Editing an antibody against an anti-sigma factor antagonist

How do you hold on to a surface that is both acidic and greasy? Carboxylates want water or a polar partner, while the hydrophobic side chains beside them would rather be covered. That was the problem posed by a patch of helices and loops on our target, an anti-sigma factor antagonist from Chloroflexota.

Here is the target sequence, which may be one domain of the protein: MAESIVNIEVEDLKRVELVKVNGRIDSSNAAEFDNVLKEVVGRKHNVVLEMSGVDYISSAGLRAMIALLRECKKHKGNVRLANPSERVVEVLALAGLDSLFDVYDSEAAAVGSF

And here is the antibody Fv we started from: VH: QVQLQESGPGLVKPSETLSLTCTVSGFTSSGSLDHWVRQAPGKGLEWLGVIFRSGNAKYNTPFTSRLTISVDTSKNQFSLKLSSVTAADTAVYYCARSFGNSFSHWGQGTLVTVSS VL: EIVLTQSPDFQSVTPKEKVTITCRASQSVLTALHWYQQKPDQSPKLLIKHASTLQSGIPSRFSGSGSGTDFTLTINSLEAEDAATYYCQQNFFGIRTFGQGTKLEIK

Here is the predicted structure of the unmutated complex.
Amino acid sequence: MAESIVNIEVEDLKRVELVKVNGRIDSSNAAEFDNVLKEVVGRKHNVVLEMSGVDYISSAGLRAMIALLRECKKHKGNVRLANPSERVVEVLALAGLDSLFDVYDSEAAAVGSF
Amino acid sequence: QVQLQESGPGLVKPSETLSLTCTVSGFTSSGSLDHWVRQAPGKGLEWLGVIFRSGNAKYNTPFTSRLTISVDTSKNQFSLKLSSVTAADTAVYYCARSFGNSFSHWGQGTLVTVSS
Amino acid sequence: EIVLTQSPDFQSVTPKEKVTITCRASQSVLTALHWYQQKPDQSPKLLIKHASTLQSGIPSRFSGSGSGTDFTLTINSLEAEDAATYYCQQNFFGIRTFGQGTKLEIK
């Protein structure tokens, strides 16, 4: 049931893991989101989160993104956000976390930044 | 592309309220945020605050008691009201738009003078 | 509050010279540091975002470097049109602050 309100697709590209997320990341599915991100960072440390389809993210979801960033930075990698919605940007900004992530207005630009 | 234009009175008396409007036109990327920034004559830039389309706002600490920023999404406008002004509030006021936390677009600025 | 301190406050420069402006943050801002150019009676113009990414349309003679607390804006071969005031800006923890500015004048 929690899986039905979020959809996560992963593409394993040459230098980058591309994670496309759609739906709501709330307390009911944040653990699933975190587990996917942990699996992704186990393969590569340059990650793009394509978030145009994310209309809400909880504090637990934000913690999963921060954990991903920390692990990527530990291995000289990074996390880029592509196309975050106005709502996601607002949530990040209100939490004081918007500065942690570089934001791109296309998936291609975010991938190309690596 | 995106254009921002400040409007409002150029002269405000001490103790009164400074009121400005920014009109936004052109294409808008999702994830852009709207801000007010000011610059006193001969001085540097000072960020005042940000407004979200939800109506929530965040203000620079010195201004939290005097500043209100609001949005009218139906008119593509956002506004600033700064109460109890003094001569120290004389500045060029800019509206600006950020994407990815940098200010990519700026209005031309409007000088507001606080004087008797 | 994160304070940004630029150096120098003022520099008189000769065309074709390499110019370096520094910005130091009072605490780490990671790479959340941006550079602006402002000419007299004009609005600021974004030059460099995220410490080192050149904004579209900005000449390649401009570059940025640094992370954490120490950042540098470099103009590799100064043009007369680069006479302006330069500002760094950070947005770590959601409050934006600017450096005090560095004014470049042409000799």

Nothing was measured in a lab: the structures and the verdict on every edit were computed. A script chose the edits and made each mutant from the running best. I'll always call antibody residues heavy or light, so any other residue is the target's. Numbering runs sequentially along each chain, not by an antibody scheme.

Mutant 1. We began with heavy L33W, in CDR-H1, where the leucine rested against target V89. Looking at this edit, the predicted binding verdict was strongly unfavorable. The antibody could no longer be placed with confidence, so I can only infer that tryptophan was too bulky for the space beside that valine. The starting design stayed.

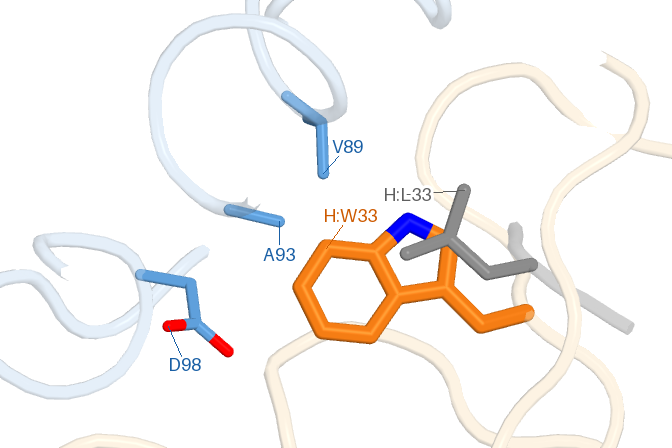
Heavy L33W, with the old side chain in gray, the new one in orange, and target V89, A93 and D98 in blue. Dashes in these pictures mark polar contacts in a single prediction; some don't hold up in repeat predictions, and the text doesn't count them.

Mutant 2. Next came heavy S54D, light L30I and light F93I together. The serine hydrogen-bonded to target E90, the leucine grazed target L100, and the phenylalanine brushed target G96 and S99. These edits, the prediction said, might render the binder far less potent at binding the target than the running best. No reliable pose emerged. An aspartate facing a glutamate suggested repulsion, but the edits were never separated.

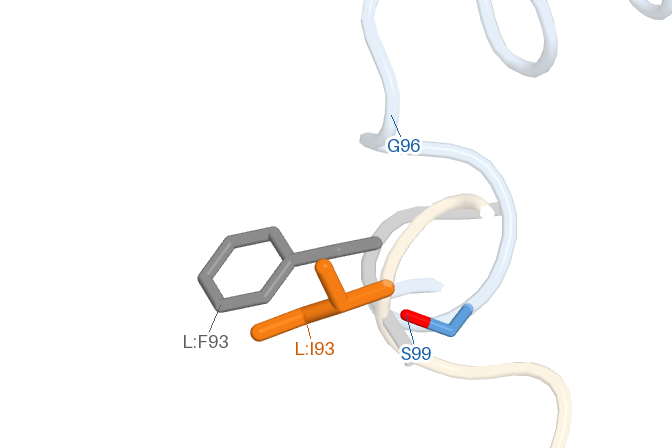
Light F93I, laid onto the earlier design's pose, with target G96 and S99.

Mutant 3. Heavy K58D reversed a charge in CDR-H2, where the lysine lightly touched target A93, L94 and G96. With aspartate in place, the binder was predicted to underperform the running best by a wide margin. Its position on the target became uncertain. Trading a positive charge for a negative one probably suited this acidic site poorly.

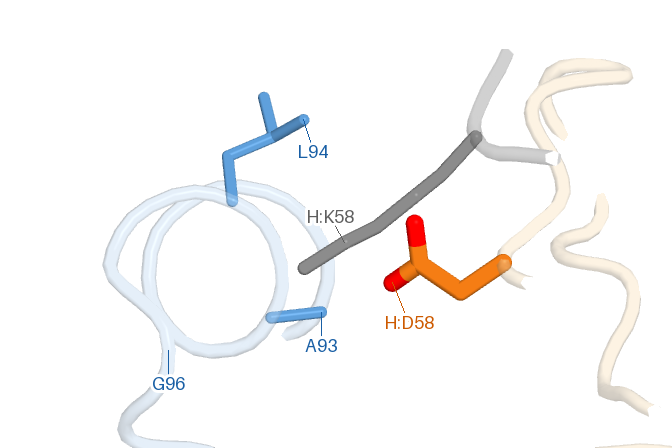
Heavy K58D, with target A93, L94 and G96.

Mutant 4. This one combined light H50Y, light F93N and light G94N. The histidine lay against target D102, while the phenylalanine skimmed target G96 and S99, and the glycine target G96 and D98. For this combination, the computed binding verdict was heavily unfavorable. There was no trustworthy pose to inspect. Tyrosine may have fitted poorly against the aspartate, or CDR-L3 may have needed its flexible glycine, but we couldn't assign the blame.

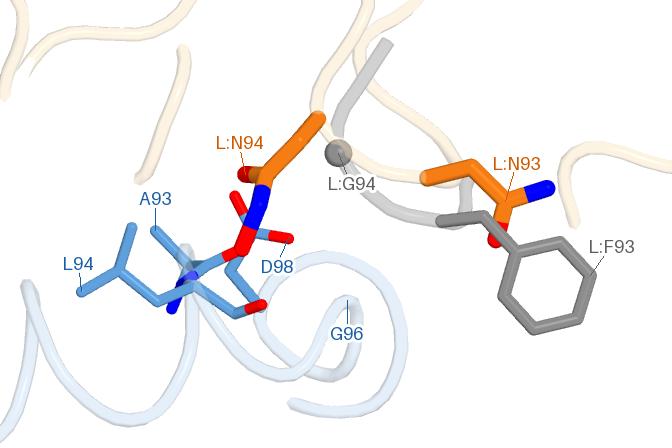
Light G94N and light F93N, with target A93, L94, G96 and D98.

Mutant 5. Light N91K replaced a CDR-L3 asparagine that just reached target D98 and S99. Relative to the running best, the edit was expected to render the binder much less potent at binding. The modelled complex was too uncertain to read. A lysine near an aspartate sounds attractive, but perhaps the long side chain had no room there.

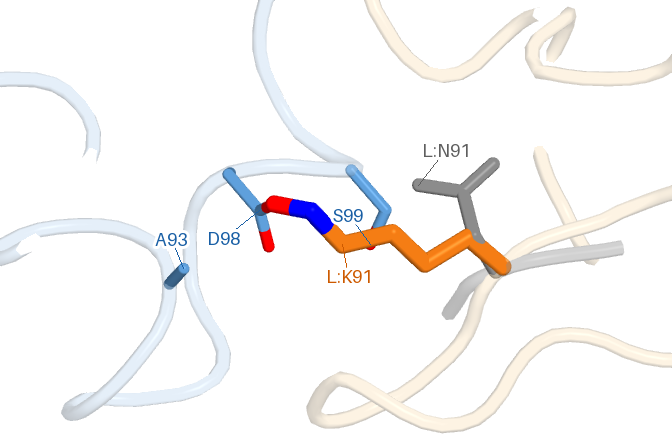
Light N91K, with target A93, D98 and S99.

Mutant 6. Light F93G removed the CDR-L3 ring that had brushed target G96 and S99. With glycine in place, the binder was predicted to outperform the running best. The glycine kept those faint contacts, and neighboring light F92 stopped leaning on target S99, so the contacts didn't explain the gain. Possibly the loop settled more comfortably with a flexible residue. This mutant became the running best.

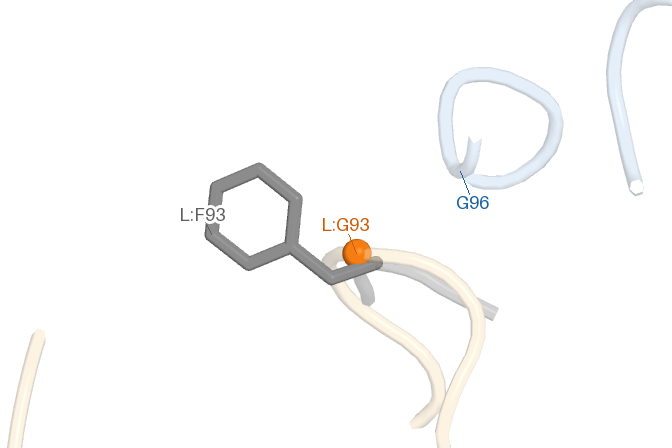
Light F93G, with target G96.

Mutant 7. Light T31D changed a CDR-L1 threonine that had no lasting contact with the target. Looking at this edit, the predicted binding verdict was favorable. The aspartate formed a salt bridge with target K73. Elsewhere, heavy N101 gained hydrogen bonds to the backbone of target S99 and F101, and nestled against that serine. An acid probably suited this spot because a basic partner was within reach. The edit was carried forward.

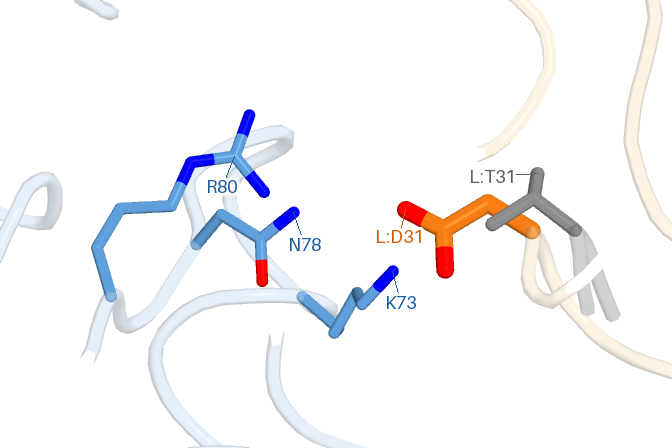
Light T31D, with target K73, N78 and R80.

Mutant 8. Now we had heavy N101T, light A32V and light R96Y. The asparagine hydrogen-bonded to the backbone of target D98, S99 and F101; both it and the alanine sat against target S99; and the arginine made a salt bridge with target D98. In the prediction, these edits left the binder about as potent at binding as the running best. Threonine rested on target D98, valine stayed on S99, and tyrosine only grazed D98. Light D31 lost its bridge to target K73, and light N91 its packing on target S99. New packing may have offset the lost polar contacts. The mutant was not kept.

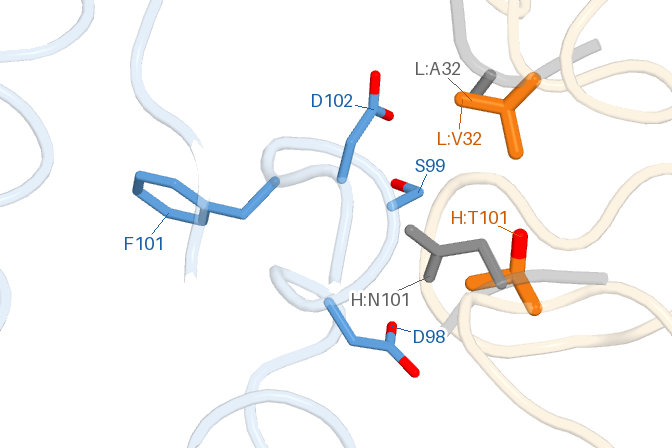
Heavy N101T and light A32V, with target D98, S99, F101 and D102.

Mutant 9. Heavy N101T then came alone, replacing the same CDR-H3 asparagine that bonded to the target's backbone. With threonine in place, the binder was predicted to roughly match the running best. The threonine lay against target D98 and S99 without those hydrogen bonds, and the light D31 bridge and light N91 packing disappeared again. Apparently, close packing served about as well as the polar network. The running best was unchanged.

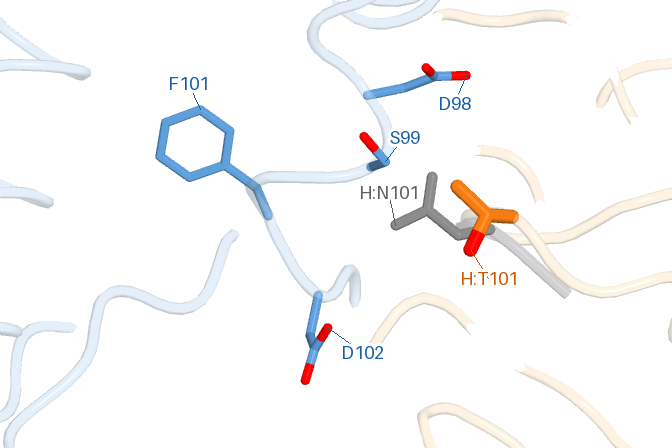
Heavy N101T, with target D98, S99, F101 and D102.

Mutant 10. Heavy L33F, heavy N101D and light L30Y arrived together. The heavy leucine rested on target V89, the asparagine held the backbone around target S99, and the light leucine grazed target L100. Here the computed binding verdict was strongly unfavorable. No dependable pose was found. A ring at heavy 33 may again have been too large, or the new aspartate may have been repelled by target D98 and D102, though none of these edits was tested alone.

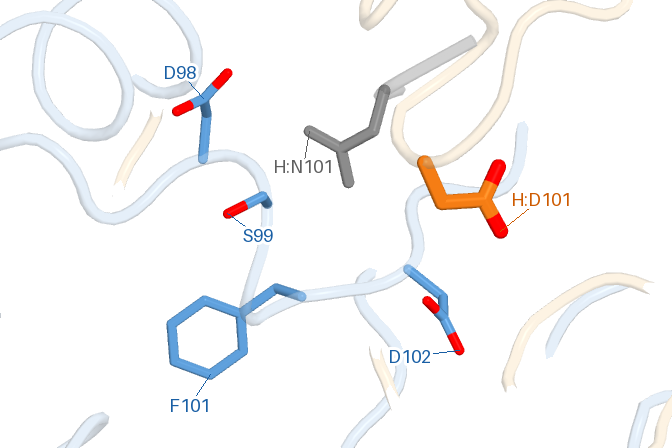
Heavy N101D, with target D98, S99, F101 and D102.

Mutant 11. Next were heavy G31A, heavy N101T and light A32V. The glycine skimmed target P84, E86 and V89, the asparagine made its backbone bonds, and the alanine sat on target S99. These edits, the prediction said, might render the binder more potent at binding than the running best. The new alanine brushed target P84, V89 and V103, while threonine and valine both pressed on target S99. Heavy S30 gained packing against target S85, and the light D31 bridge and light N91 packing were lost. Alanine may have steadied CDR-H1, since the other two edits had appeared in neutral mutants, but it was never isolated. All three were carried forward.

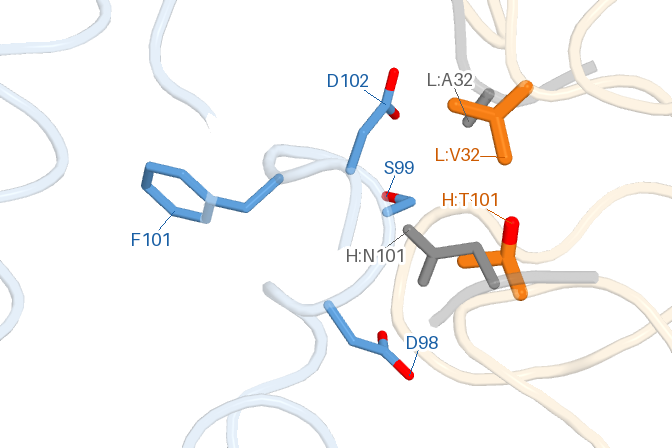
Heavy N101T and light A32V, with target D98, S99, F101 and D102.

Mutant 12. Heavy S54H replaced the CDR-H2 serine that hydrogen-bonded to target E90. With histidine in place, the binder was predicted to fall far short of the running best. Yet histidine kept that bond and added packing against target E86, so the contacts didn't account for the loss. My guess is that the loop needed a small residue here.

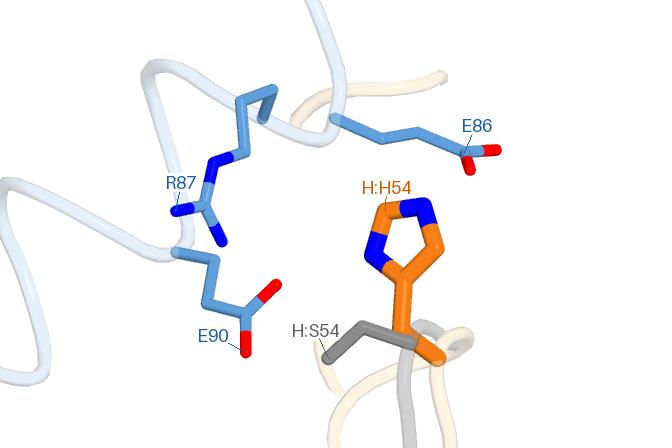
Heavy S54H, with target E86, R87 and E90.

Mutant 13. Light R96Y, by itself this time, replaced the arginine paired with target D98. Looking at this edit, the predicted binding verdict was neutral. Tyrosine made only glancing contact with that aspartate, while heavy T101 came to rest against it. The salt bridge seemed dispensable, perhaps because the threonine compensated. The running best kept its arginine.

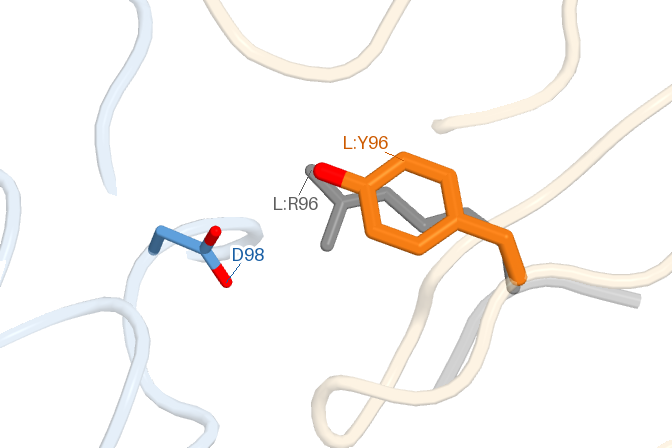
Light R96Y, with target D98.

Mutant 14. Light V29I lengthened a CDR-L1 side chain that had no consistent contact with the target. The edit was expected to leave the binder about as potent at binding as the running best. Isoleucine didn't engage the target either, and the loop probably just absorbed the extra carbon. It was not kept.

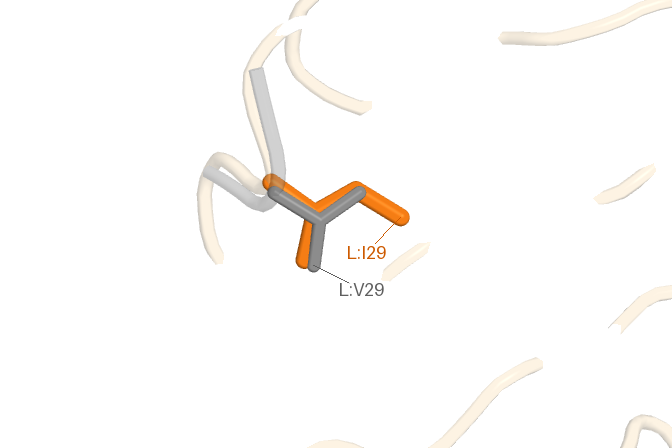
Light V29I, with no target residue close enough to be drawn.

Mutant 15. Heavy F99I changed the CDR-H3 phenylalanine that lay across target V103, Y104 and D105. With isoleucine in place, the binder was predicted to underperform the running best. Isoleucine reached only target V103, and heavy K58 lost a hydrogen bond to the backbone of target A93. A branched side chain apparently couldn't cover this stretch as the flat ring had.

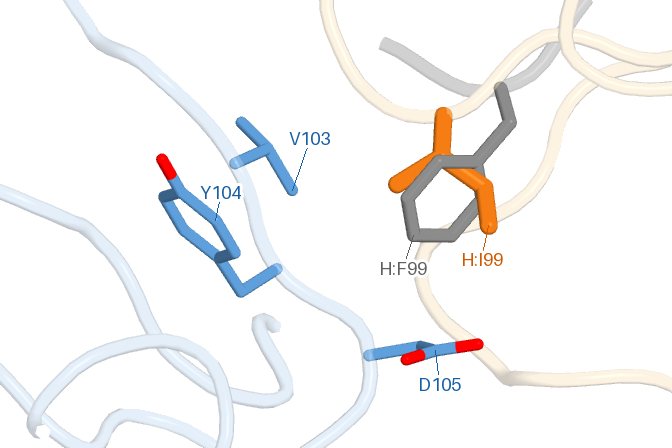
Heavy F99I, with target V103, Y104 and D105.

Mutant 16. Heavy F99E swapped that same ring, on target V103, Y104 and D105, for an acid. The computed binding verdict was strongly unfavorable. Glutamate found no stable contact, although heavy S30 picked up packing on target E86. Unlike isoleucine, it offered little hydrophobic surface, and target D105 may have repelled it.

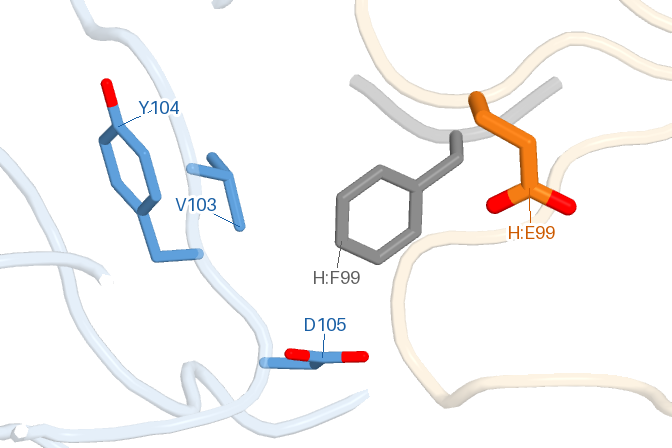
Heavy F99E, with target V103, Y104 and D105.

Mutant 17. Heavy S32N, heavy S98T and heavy S102L replaced three serines, none in regular contact with the target. Together, they were predicted to leave binding about as potent as in the running best. The new residues also stayed off the target, while heavy S30 gained packing on target E86. These positions probably mattered little to the interface, and the edits were not kept.

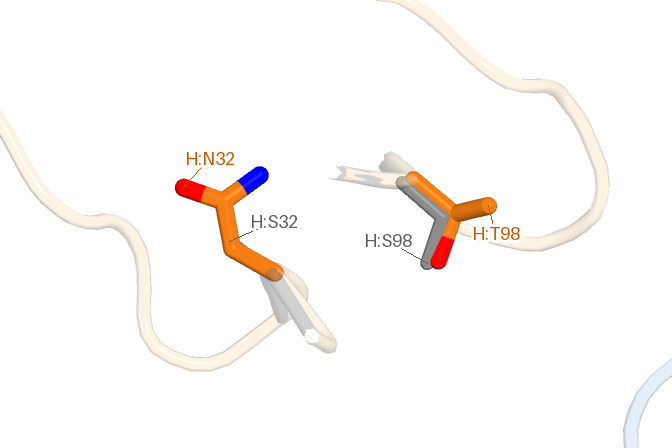
Heavy S32N and heavy S98T, with no target residue close enough to be drawn.

Mutant 18. Heavy A57I enlarged a CDR-H2 alanine that just grazed target L94. With isoleucine in place, the binder was predicted to underperform the running best badly. The isoleucine had no persistent target contact, but losing so faint a touch hardly explained the result. Its bulk may have disturbed the loop between heavy N56 and heavy K58.

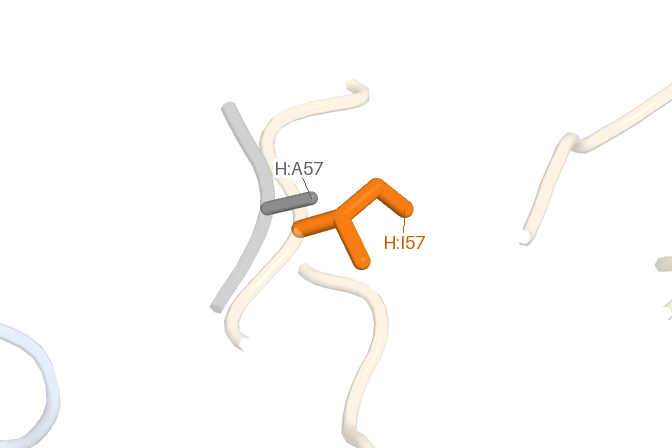
Heavy A57I, with no target residue close enough to be drawn.

So the best design overall was mutant 11, which carried heavy G31A and N101T with light T31D, A32V and F93G. It was predicted to bind far better than the start, and its interface was modelled with confidence.

Here is its sequence: VH: QVQLQESGPGLVKPSETLSLTCTVSGFTSSASLDHWVRQAPGKGLEWLGVIFRSGNAKYNTPFTSRLTISVDTSKNQFSLKLSSVTAADTAVYYCARSFGTSFSHWGQGTLVTVSS VL: EIVLTQSPDFQSVTPKEKVTITCRASQSVLDVLHWYQQKPDQSPKLLIKHASTLQSGIPSRFSGSGSGTDFTLTINSLEAEDAATYYCQQNFGGIRTFGQGTKLEIK

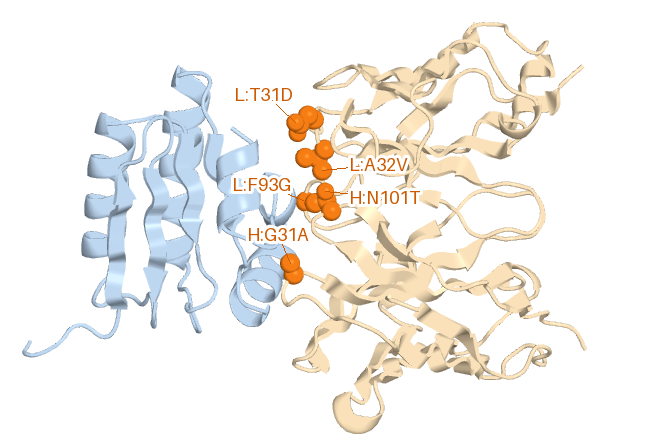
The whole final complex, with the target in pale blue, the binder in pale orange, and the side chains that differ from the start as orange spheres.

What, then, did this target want? The predictions favored hydrophobic side chains that fitted closely: leucine at heavy 33 on target V89, and an aromatic ring at heavy 99 across target V103, Y104 and D105. Heavy F52, never edited, covered target E90, A93 and L94.

Around these, the favored design met the target's acids with bases and hydrogen-bond donors. Heavy R53 paired with target E86, heavy S54 and N56 with target E90, light H50 with target D102, and light N91 and R96 with target D98, although tyrosine did about as well as that last arginine. Heavy S30 and K58 bonded to the backbone of target P84 and A93, respectively. Compact heavy T101 and light V32 sat on target S99, and light F92 on target L100.

Two edits improved predicted binding on their own: glycine at light 93 and aspartate at light 31. By the end, though, that aspartate had lost its salt bridge and lay near the like charge of target D102, so its continued value was uncertain.

And what should you avoid? The predictions argued against much more bulk at heavy 33, 54 and 57, lysine at light 91, and loss of the ring at heavy 99. They also argued against acids at heavy 58 and 99, and possibly at heavy 54 and 101, where acids were only tried alongside other edits.